The starting design is an antibody Fv directed at the Activator of Hsp90 ATPase homologue 1/2-like C-terminal domain-containing protein. The structures and binding effects described here, however plausible, are computed rather than measured.

Target sequence: MNPTDTTAQSQTESISFEFDLKHSPEKVWRALTEPALLAEWLLPTIGLQLEPGAAFTLKTQPYPGWDGTVNCRFVEIEAHRKLSYTWSVPFLETVVTFTLTPTASGTRLSLVQSGFKPDQKQNFGGARYGWKMMGGKLVDLLERIS

Starting design: VH: QVQLQESGPGLVKPSETLSLTCTVSGFSISNAFWHWVRQAPGKGLEWLGVIAYKGNSYYNTPFTSRLTISVDTSKNQFSLKLSSVTAADTAVYYCARLTLGFYNHWGQGTLVTVSS VL: EIVLTQSPDFQSVTPKEKVTITCRASQSVDWQLHWYQQKPDQSPKLLIKHIDELESGIPSRFSGSGSGTDFTLTINSLEAEDAATYYCQQTYGDTVTFGQGTKLEIK

Structure prediction before any mutation:
């Protein structure tokens, strides 16, 4: 099953998913870092420059009181191995981490989003559902590109 | 446990101002978007407006000239004032918290009747 | 303004039957379509969020589907306690609207 929800059942602080991908780490990295590809499976980006500490934004659908801006800042960039950035929306500040591990048939991709507080169970649940849906789109995208 | 409770007068005379307060417990009012929604007897739900903790607000178009939503962070409360009321403003008024585009917490509702 | 039109307005139903309620939006609402149940003299209760995500504690007989402008709430095996009024709701930009409601009664 791709992705597999590997989130620990006993908590609401961290979300994790695992992908077993039949694509090289270099190809998976392109899907995680190129604005045109990110717009297809995740969200449109503004100002993305792949540099440690650099800020960028993702844009999603707005609702009353919020214009849909997700504020992000790169924490760690290890080409073809690890990508981590902050994910900040109103009242919620978390960190998203992707880890790529080569396998015999391609890449194992680990996705973790952490930093949800005890009173943010709806945000946790919504993000968990959202990653399942967007993760499916990432798998489909990787089948379409070279 | 997050709880919302509406309070205020249940009877208001025509042309006067309807005033309600929502008291929030179990959650900081500074950390969410707060809404008023009403329901006339036997009718559906009608969104009135929203306020964030810093006081920025958006009102449903029919109410922009009559509605004020405000927040009092020291009391963990937000409030509604609807001026120049008529019988058409008779309704159950709910306060609610919006999360991710949906209402996951509602007050119990309070009936306000506009009558001479 | 985004108008949500539900169908039917009213339905008399028998326990154990499958019930389908539709909600049509006057324009696309993306993922922002949610369903509520309201019993007499009670506040609305969230059932389904973002088209098809079941709220915690809601029985699995409730499900949601749809895309674009056409959305459906399904109760696969109606129980007597499901007699209530059901509303769809959208959020887009600075607006919130509700459907007019669908009342289910037990035959």
């Amino acid at each position: 099953m791709n992705p597999t929800d590997t989130t620990a059942q006993s908590q609401t602080e961290s979300i994790s998913f695992e992908f077993d991908l039949k694509h090289s780490p270099e190809k998976v990295w392109r899907a995680l870092t190129e604005p045109a590809l990110l717009a297809e499976w995740l969200l449109p980006t503004i100002g993305l420059q792949l540099e440690p500490g650099a800020a960028f934004t993702l844009k999603t659908q707005p609702y009353p009181g919020w214009d849909g801006t997700v504020n992000c800042r790169f924490v760690e960039i290890e080409a073809h191995r690890k990508l981590s950035y902050t994910w900040s929306v109103p009242f919620l500040e978390t960190v998203v981490t992707f880890t790529l591990t080569p396998t015999a048939s391609g890449t194992r991709l680990s996705l973790v989003q952490s930093g949800f507080k005890p009173d943010q169970k709806q945000n946790f649940g919504g993000a968990r559902y959202g990653w399942k849906m967007m993760g499916g789109k990432l798998v489909d995208l990787l089948e379409r590109i070279s | 446990q997050v709880q919302l409770q509406e309070s205020g007068p249940g009877l208001v005379k025509p042309s006067e101002t309807l005033s309600l307060t929502c008291t929030v417990s179990g959650f900081s009012i500074s950390n969410a978007f707060w809404h008023w929604v009403r329901q006339a007897p036997g009718k559906g739900l009608e969104w009135l407006g929203v306020i964030a903790y810093k006081g920025n607000s958006y009102y449903n178009t029919p109410f922009t000239s009559r509605l004020t939503i405000s927040v009092d962070t020291s009391k963990n409360q937000f409030s509604l004032k609807l001026s120049s009321v008529t019988a058409a403003d008779t309704a159950v008024y709910y306060c609610a918290r919006l999360t991710l585009g949906f209402y996951n917490h509602w007050g119990q509702g309070t009936l306000v009747t506009v009558s001479s | 303004e985004i108008v949500l039109t539900q169908s039917p307005d009213f339905q008399s139903v028998t326990p154990k039957e499958k019930v389908t309620i539709t909600c049509r939006a006057s324009q696309s609402v993306d993922w922002q379509l949610h369903w509520y149940q309201q019993k007499p003299d009670q506040s609305p209760k969230l059932l389904i969020k973002h088209i098809d995500e079941l709220e915690s504690g809601i029985p699995s007989r409730f499900s949601g589907s749809g895309s674009g402008t056409d959305f459906t709430l399904t109760i696969n095996s109606l129980e007597a306690e499901d007699a209530a009024t059901y509303y769809c709701q959208q959020t887009y930009g600075d607006t919130v609207t509700f459907g007019q409601g669908t009342k289910l009664e037990i035959k």

Residues are numbered sequentially along each chain, without a standard antibody scheme. The Fv sits across a target loop running from Gln61 to Gly65. Light Asp30, Tyr92, Gly93 and Val96 meet this loop, as do heavy His35, Val50, Tyr58 and Leu98, while heavy Phe33 bridges it to target Pro90 and Phe91. Heavy Phe27 rests against target Asp119. On a helical stretch of the target, Gln122 is surrounded by heavy Thr99, Phe102 and Asn104 and hydrogen-bonds to light Lys49 and Glu55. Further along, target Tyr129 meets light Asp52 and Glu53.

## Light Val29Gly

Light Val29, in CDR-L1, has no consistent contact with the target. Changing it to glycine has essentially no effect on predicted binding, and the starting design remains the running best. The glycine makes no lasting contact either. Elsewhere, gains at target Tyr63 and Trp66 may offset losses at Gln61 and Pro62.

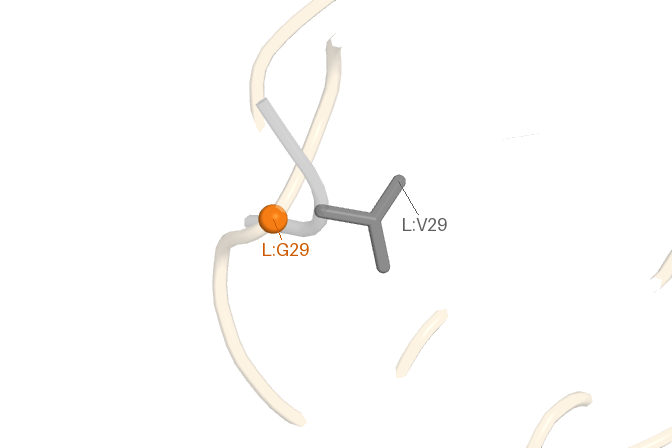
Light Val29Gly, with the old side chain gray and the new one orange; target residues, blue in close-ups, are too distant to appear. Throughout, dashed lines are the polar contacts of just the one model drawn; the text goes by what most predictions agree on, which may be fewer bonds.

## Heavy Leu100Phe + light Gly93Asn

Heavy Leu100, in CDR-H3, grazes target Tyr63, Gln122, Asn123 and Gly126, and light Gly93, in CDR-L3, shares a backbone hydrogen bond with target Pro62. The modelled interaction suffers in this variant, which is set aside. It cannot be placed reliably on the target, so its contacts are unknown, and either change could be responsible.

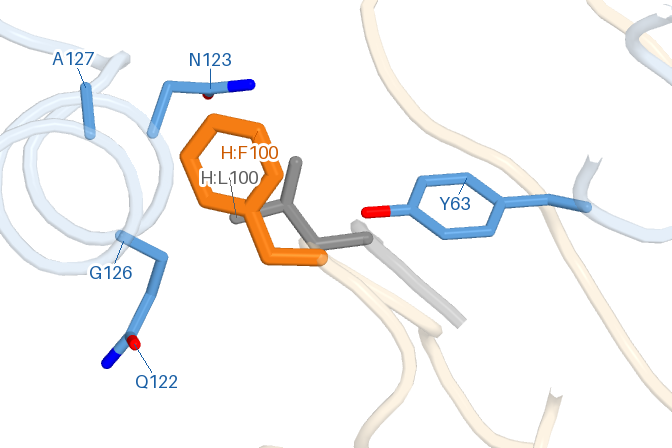
Heavy Leu100Phe with target Tyr63, Gln122, Asn123, Gly126 and Ala127.

## Heavy Asn31Ala + heavy Leu100Thr

Here heavy Leu100 becomes a smaller, polar residue, and heavy Asn31, which brushes target Phe91 from CDR-H1, loses its amide. The pair gives a worse predicted binder than the running best. Again no dependable binding arrangement emerges. Loss of hydrophobic surface at heavy position 100 may contribute, but the two changes cannot be separated.

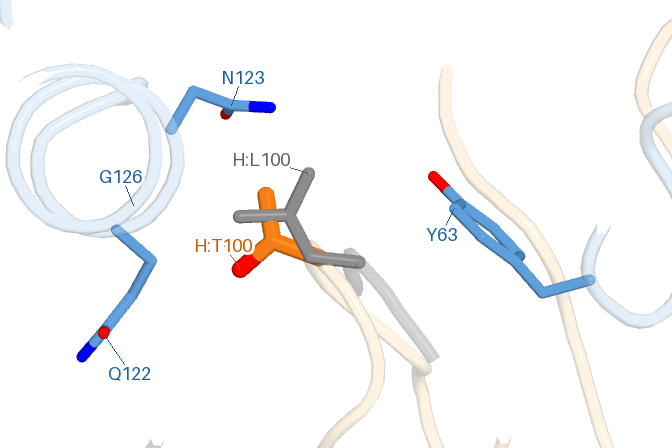
Heavy Leu100Thr with target Tyr63, Gln122, Asn123 and Gly126.

## Heavy Tyr58Thr

Heavy Tyr58, in CDR-H2, lies against target Gly65. On this prediction, threonine would make binding weaker, so the tyrosine stays. The variant's position on the target is too uncertain for contacts to explain the loss, though a short, branched side chain may be a poor substitute for a flat ring.

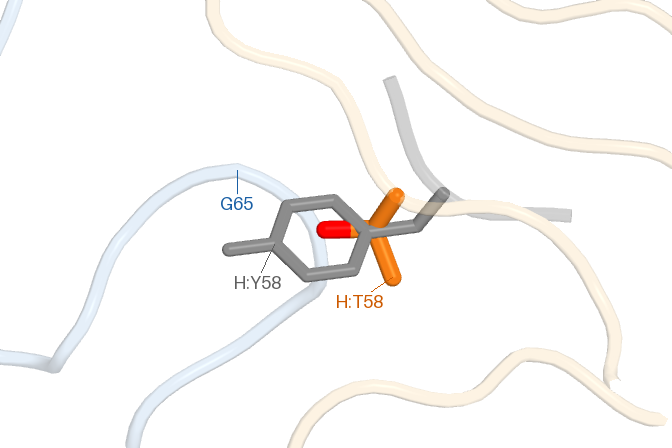
Heavy Tyr58Thr beside target Gly65.

## Light Tyr92Asp

Light Tyr92, in CDR-L3, rests against target Gln61. Modelling suggests that with aspartate the Fv gains affinity, and this variant becomes the running best. The aspartate only skims target Pro62, while neighbouring light Thr91 now meets target Tyr63. The benefit may therefore be indirect, with a smaller residue letting CDR-L3 settle against the target loop.

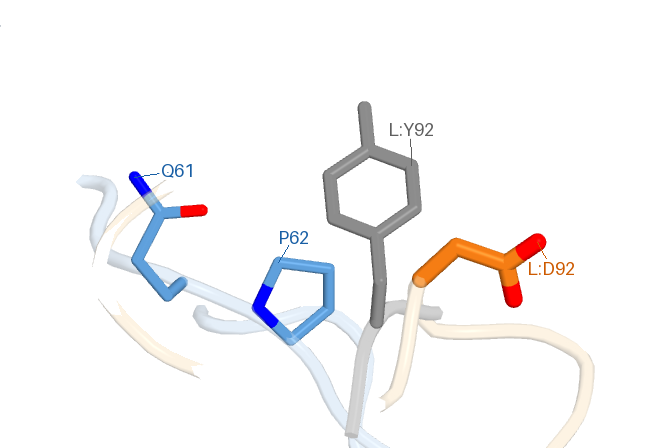
Light Tyr92Asp with target Gln61 and Pro62.

## Heavy Asn104Asp

Heavy Asn104, in CDR-H3, is one of the residues around target Gln122. Aspartate is predicted to render the Fv far more potent at binding the target, and it is carried forward with light Tyr92Asp. The new residue keeps the contact, and heavy Thr99 regains its starting contact with the same glutamine. Since the shape hardly changes, the likely cause is the carboxylate, which may suit a polar cluster that includes light Lys49. The contacts alone do not explain the size of the effect.

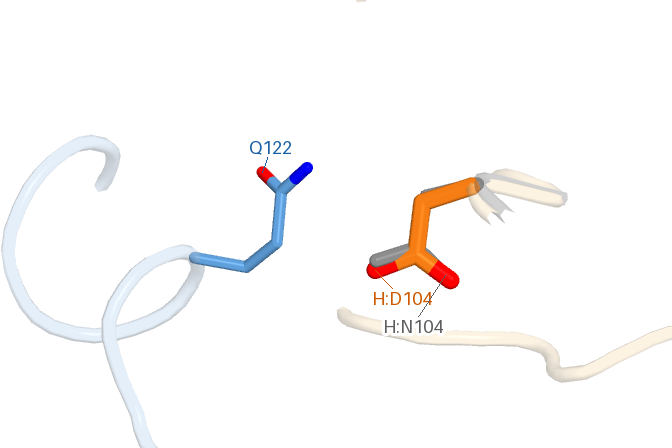
Heavy Asn104Asp beside target Gln122.

## Heavy Tyr58His

Histidine puts a smaller ring in place of heavy Tyr58, the neighbour of target Gly65. The computed effect on binding is about neutral, and the running best stands. The histidine has no stable target contact, while light Gln32 gains a hydrogen bond to the backbone of target Pro62. Taken with the threonine result, this suggests that a ring here matters more than the Gly65 contact itself.

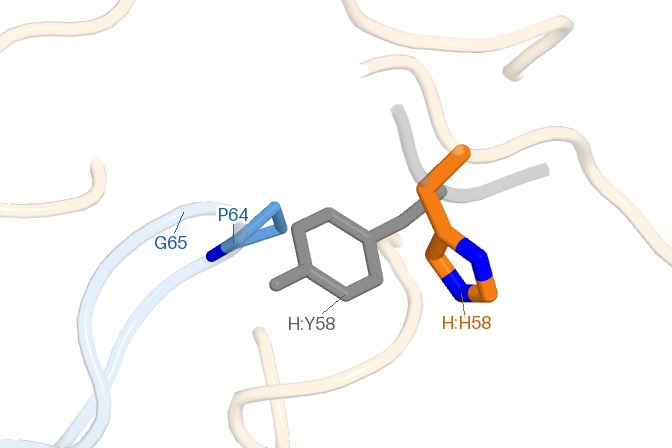
Heavy Tyr58His with target Pro64 and Gly65.

## Heavy Gly101Ile

Heavy Gly101, in CDR-H3, sits just within reach of target Tyr63. With isoleucine the predicted interaction suffers severely, and the change is dropped. There is no trustworthy model of the complex, but a bulky, branched residue probably either lacks room or disfavours a backbone shape that glycine allows.

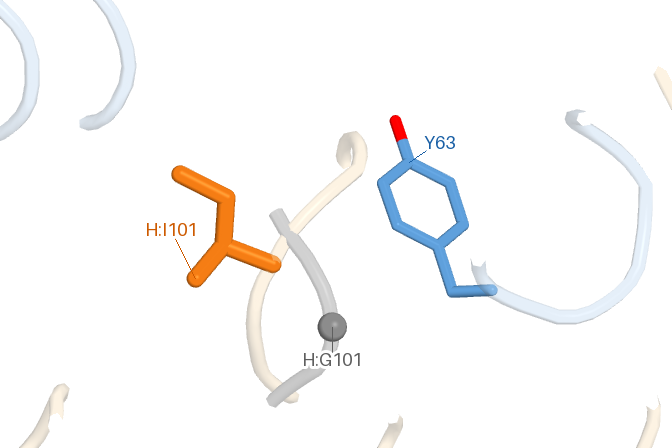
Heavy Gly101Ile, laid onto the earlier design's pose, beside target Tyr63.

## Heavy Phe33Ile + light Gly93Trp

Heavy Phe33, in CDR-H1, spans target Tyr63, Gly65, Pro90 and Phe91, whereas light Gly93 now only grazes target Pro62, Tyr63 and Pro64. The double variant is a worse binder in the prediction and is not kept. The isoleucine retains Gly65 and Phe91 but loses Tyr63 and Pro90, and the tryptophan lies against Pro62. Heavy Tyr53 picks up target Gly65 and Pro90, while heavy Tyr58 and light Thr91 lose contacts. Removal of the bridging ring is a plausible cause, although it is not tested alone.

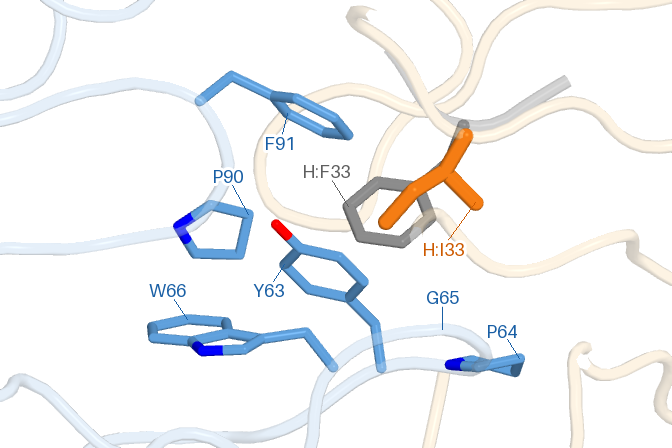
Heavy Phe33Ile with target Tyr63, Pro64, Gly65, Trp66, Pro90 and Phe91.

## Heavy Leu100Tyr

This variant changes only heavy Leu100, which lightly touches target Tyr63 and the helix around Asn123. Tyrosine is expected to make binding much weaker, so leucine stays. The ring presses against target Asn123 and Gly126, but light Trp31 loses target Gln61 and light Thr91 loses target Pro64. Extra bulk at the helix may shift the light chain's hold on the loop, which would also fit the earlier phenylalanine variant.

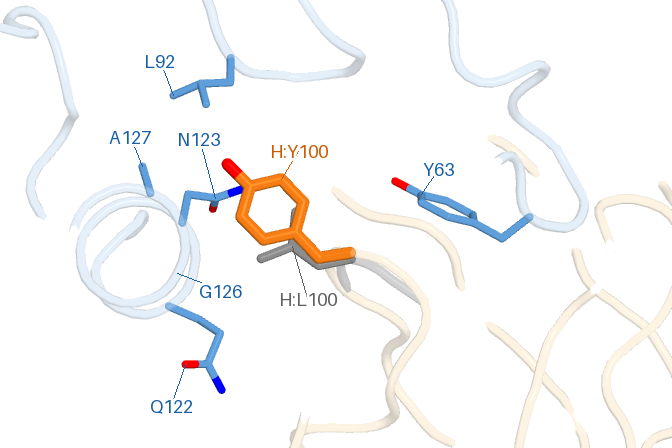
Heavy Leu100Tyr with target Tyr63, Leu92, Gln122, Asn123, Gly126 and Ala127.

## Heavy Phe27Arg + heavy Leu98Tyr

Heavy Phe27, in CDR-H1, contacts target Asp119, and heavy Leu98, in CDR-H3, contacts target Tyr63. Modelling suggests that the Fv loses affinity with these changes, and neither is kept. Despite its opposite charge, the arginine scarcely reaches Asp119. The tyrosine holds Tyr63 and adds target Pro64, which light Thr91 gives up. Either lost packing at Asp119 or crowding near Pro64 could account for the result.

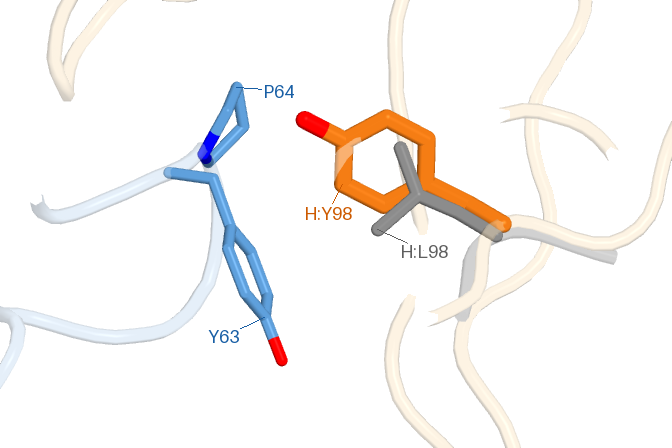
Heavy Leu98Tyr with target Tyr63 and Pro64.

## Heavy Ala32Tyr

Heavy Ala32, in CDR-H1, makes glancing contact with target Phe91. Tyrosine renders the Fv a less potent binder in the model, leaving the running best unchanged. It adds a hydrogen bond to the backbone of target Asp119, and heavy Leu100 closes on target Gln122. These gains do not explain the decline, which may reflect the cost of accommodating a large ring.

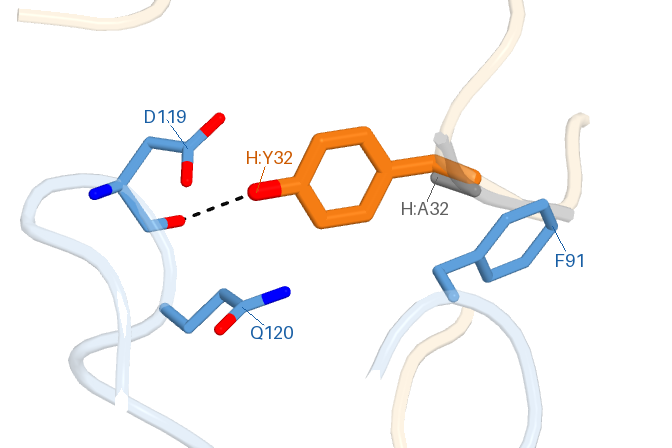
Heavy Ala32Tyr with target Phe91, Asp119 and Gln120.

## Heavy His35Trp

Heavy His35, in CDR-H1, sits against target Pro64. Tryptophan has no clear effect on predicted binding and is not adopted. Its ring still meets the proline, which suggests that either aromatic side chain serves. Heavy Asp104 gains a hydrogen bond to target Gln122, while light Thr91 loses target Pro64.

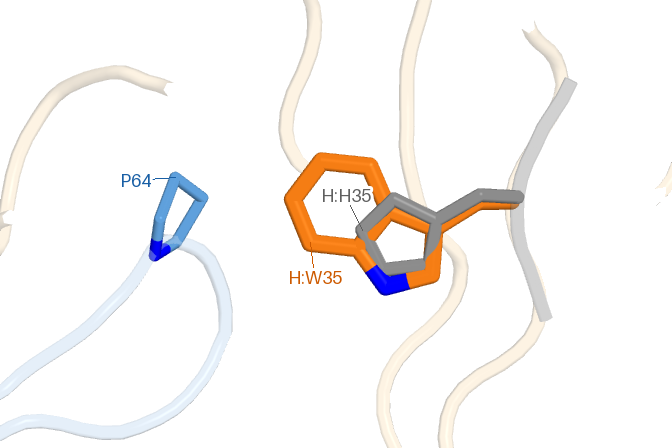
Heavy His35Trp beside target Pro64.

## Light Thr91Ser + light Gly93Trp

In CDR-L3, light Thr91 contacts target Tyr63 and Pro64, and light Gly93 skims the same loop. The predicted interaction benefits from the pair, and both changes join the running best. The serine keeps Tyr63, while the tryptophan rests on target Pro62 and forms a backbone-to-backbone hydrogen bond with target Gly65, which heavy Tyr58 releases. Light Gln32 bonds to the Pro62 backbone, and heavy Leu100 settles against target Gln122 and Asn123. An indole on a proline is favourable chemistry, and serine may make room for it, but neither change is isolated.

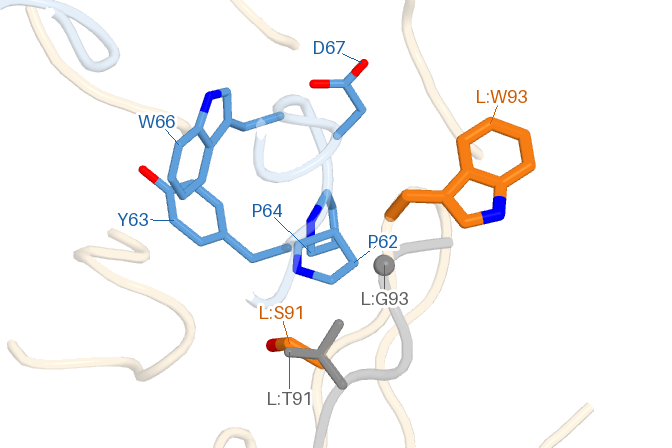
Light Thr91Ser + light Gly93Trp with target Pro62, Tyr63, Pro64, Trp66 and Asp67.

## Heavy His35Met

Methionine replaces the ring of heavy His35, still against target Pro64, with a flexible chain. The result is a worse predicted binder, and histidine is retained. The methionine makes no lasting target contact, although heavy Val50 and Leu98 now reach Pro64 and heavy Asn31 hydrogen-bonds to target Asp119. Since tryptophan is tolerated, the proline appears to prefer an aromatic partner here.

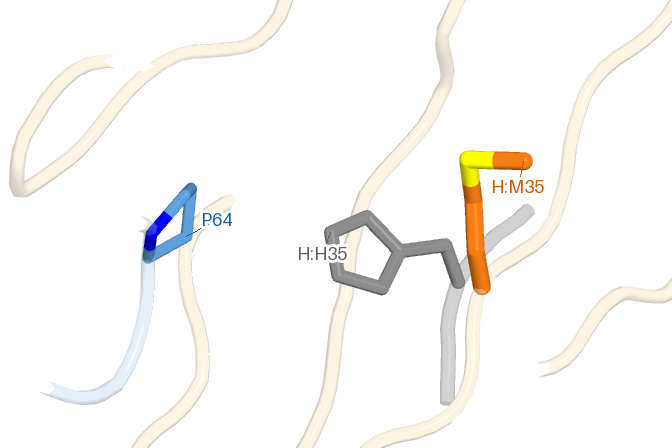
Heavy His35Met beside target Pro64.

## The final design and the target's preferences

The best design overall carries heavy Asn104Asp + light Thr91Ser + light Tyr92Asp + light Gly93Trp. It has a confidently modelled interface and is predicted to bind far better than the start.

Final design: VH: QVQLQESGPGLVKPSETLSLTCTVSGFSISNAFWHWVRQAPGKGLEWLGVIAYKGNSYYNTPFTSRLTISVDTSKNQFSLKLSSVTAADTAVYYCARLTLGFYDHWGQGTLVTVSS VL: EIVLTQSPDFQSVTPKEKVTITCRASQSVDWQLHWYQQKPDQSPKLLIKHIDELESGIPSRFSGSGSGTDFTLTINSLEAEDAATYYCQQSDWDTVTFGQGTKLEIK

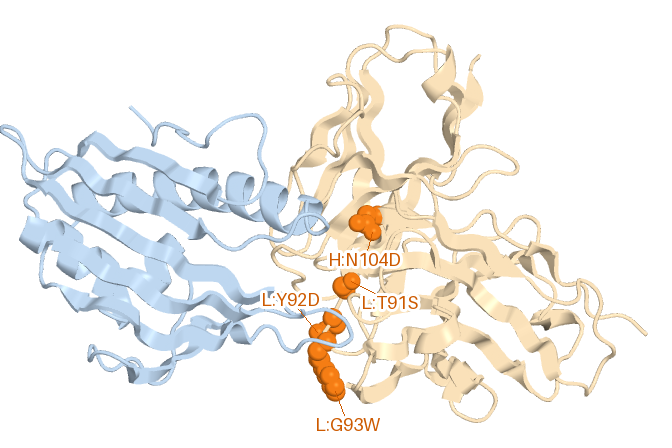
The whole final complex, with the target pale blue, the Fv pale orange and side chains that differ from the start as orange spheres.

The predictions favour a binder that holds both the target's Gln61 to Gly65 loop and its helix. At target Gln122, they favour aspartate at heavy 104, the largest single gain, alongside heavy Thr99 and Phe102 and the hydrogen bonds of light Lys49 and Glu55. Light Asp52 and Glu53 meet target Tyr129, though these supporting positions are untested.

At the loop, the predictions favour an aromatic ring at heavy 35, aspartate over tyrosine at light 92, and serine with tryptophan at light 91 and 93. They also favour keeping a ring at heavy 58 and, on the weaker evidence of paired changes, heavy Phe27, Phe33 and Leu98. The main thing to avoid is added bulk at heavy Ala32, Leu100 and Gly101, where slight contact with the target does not appear to mean spare room.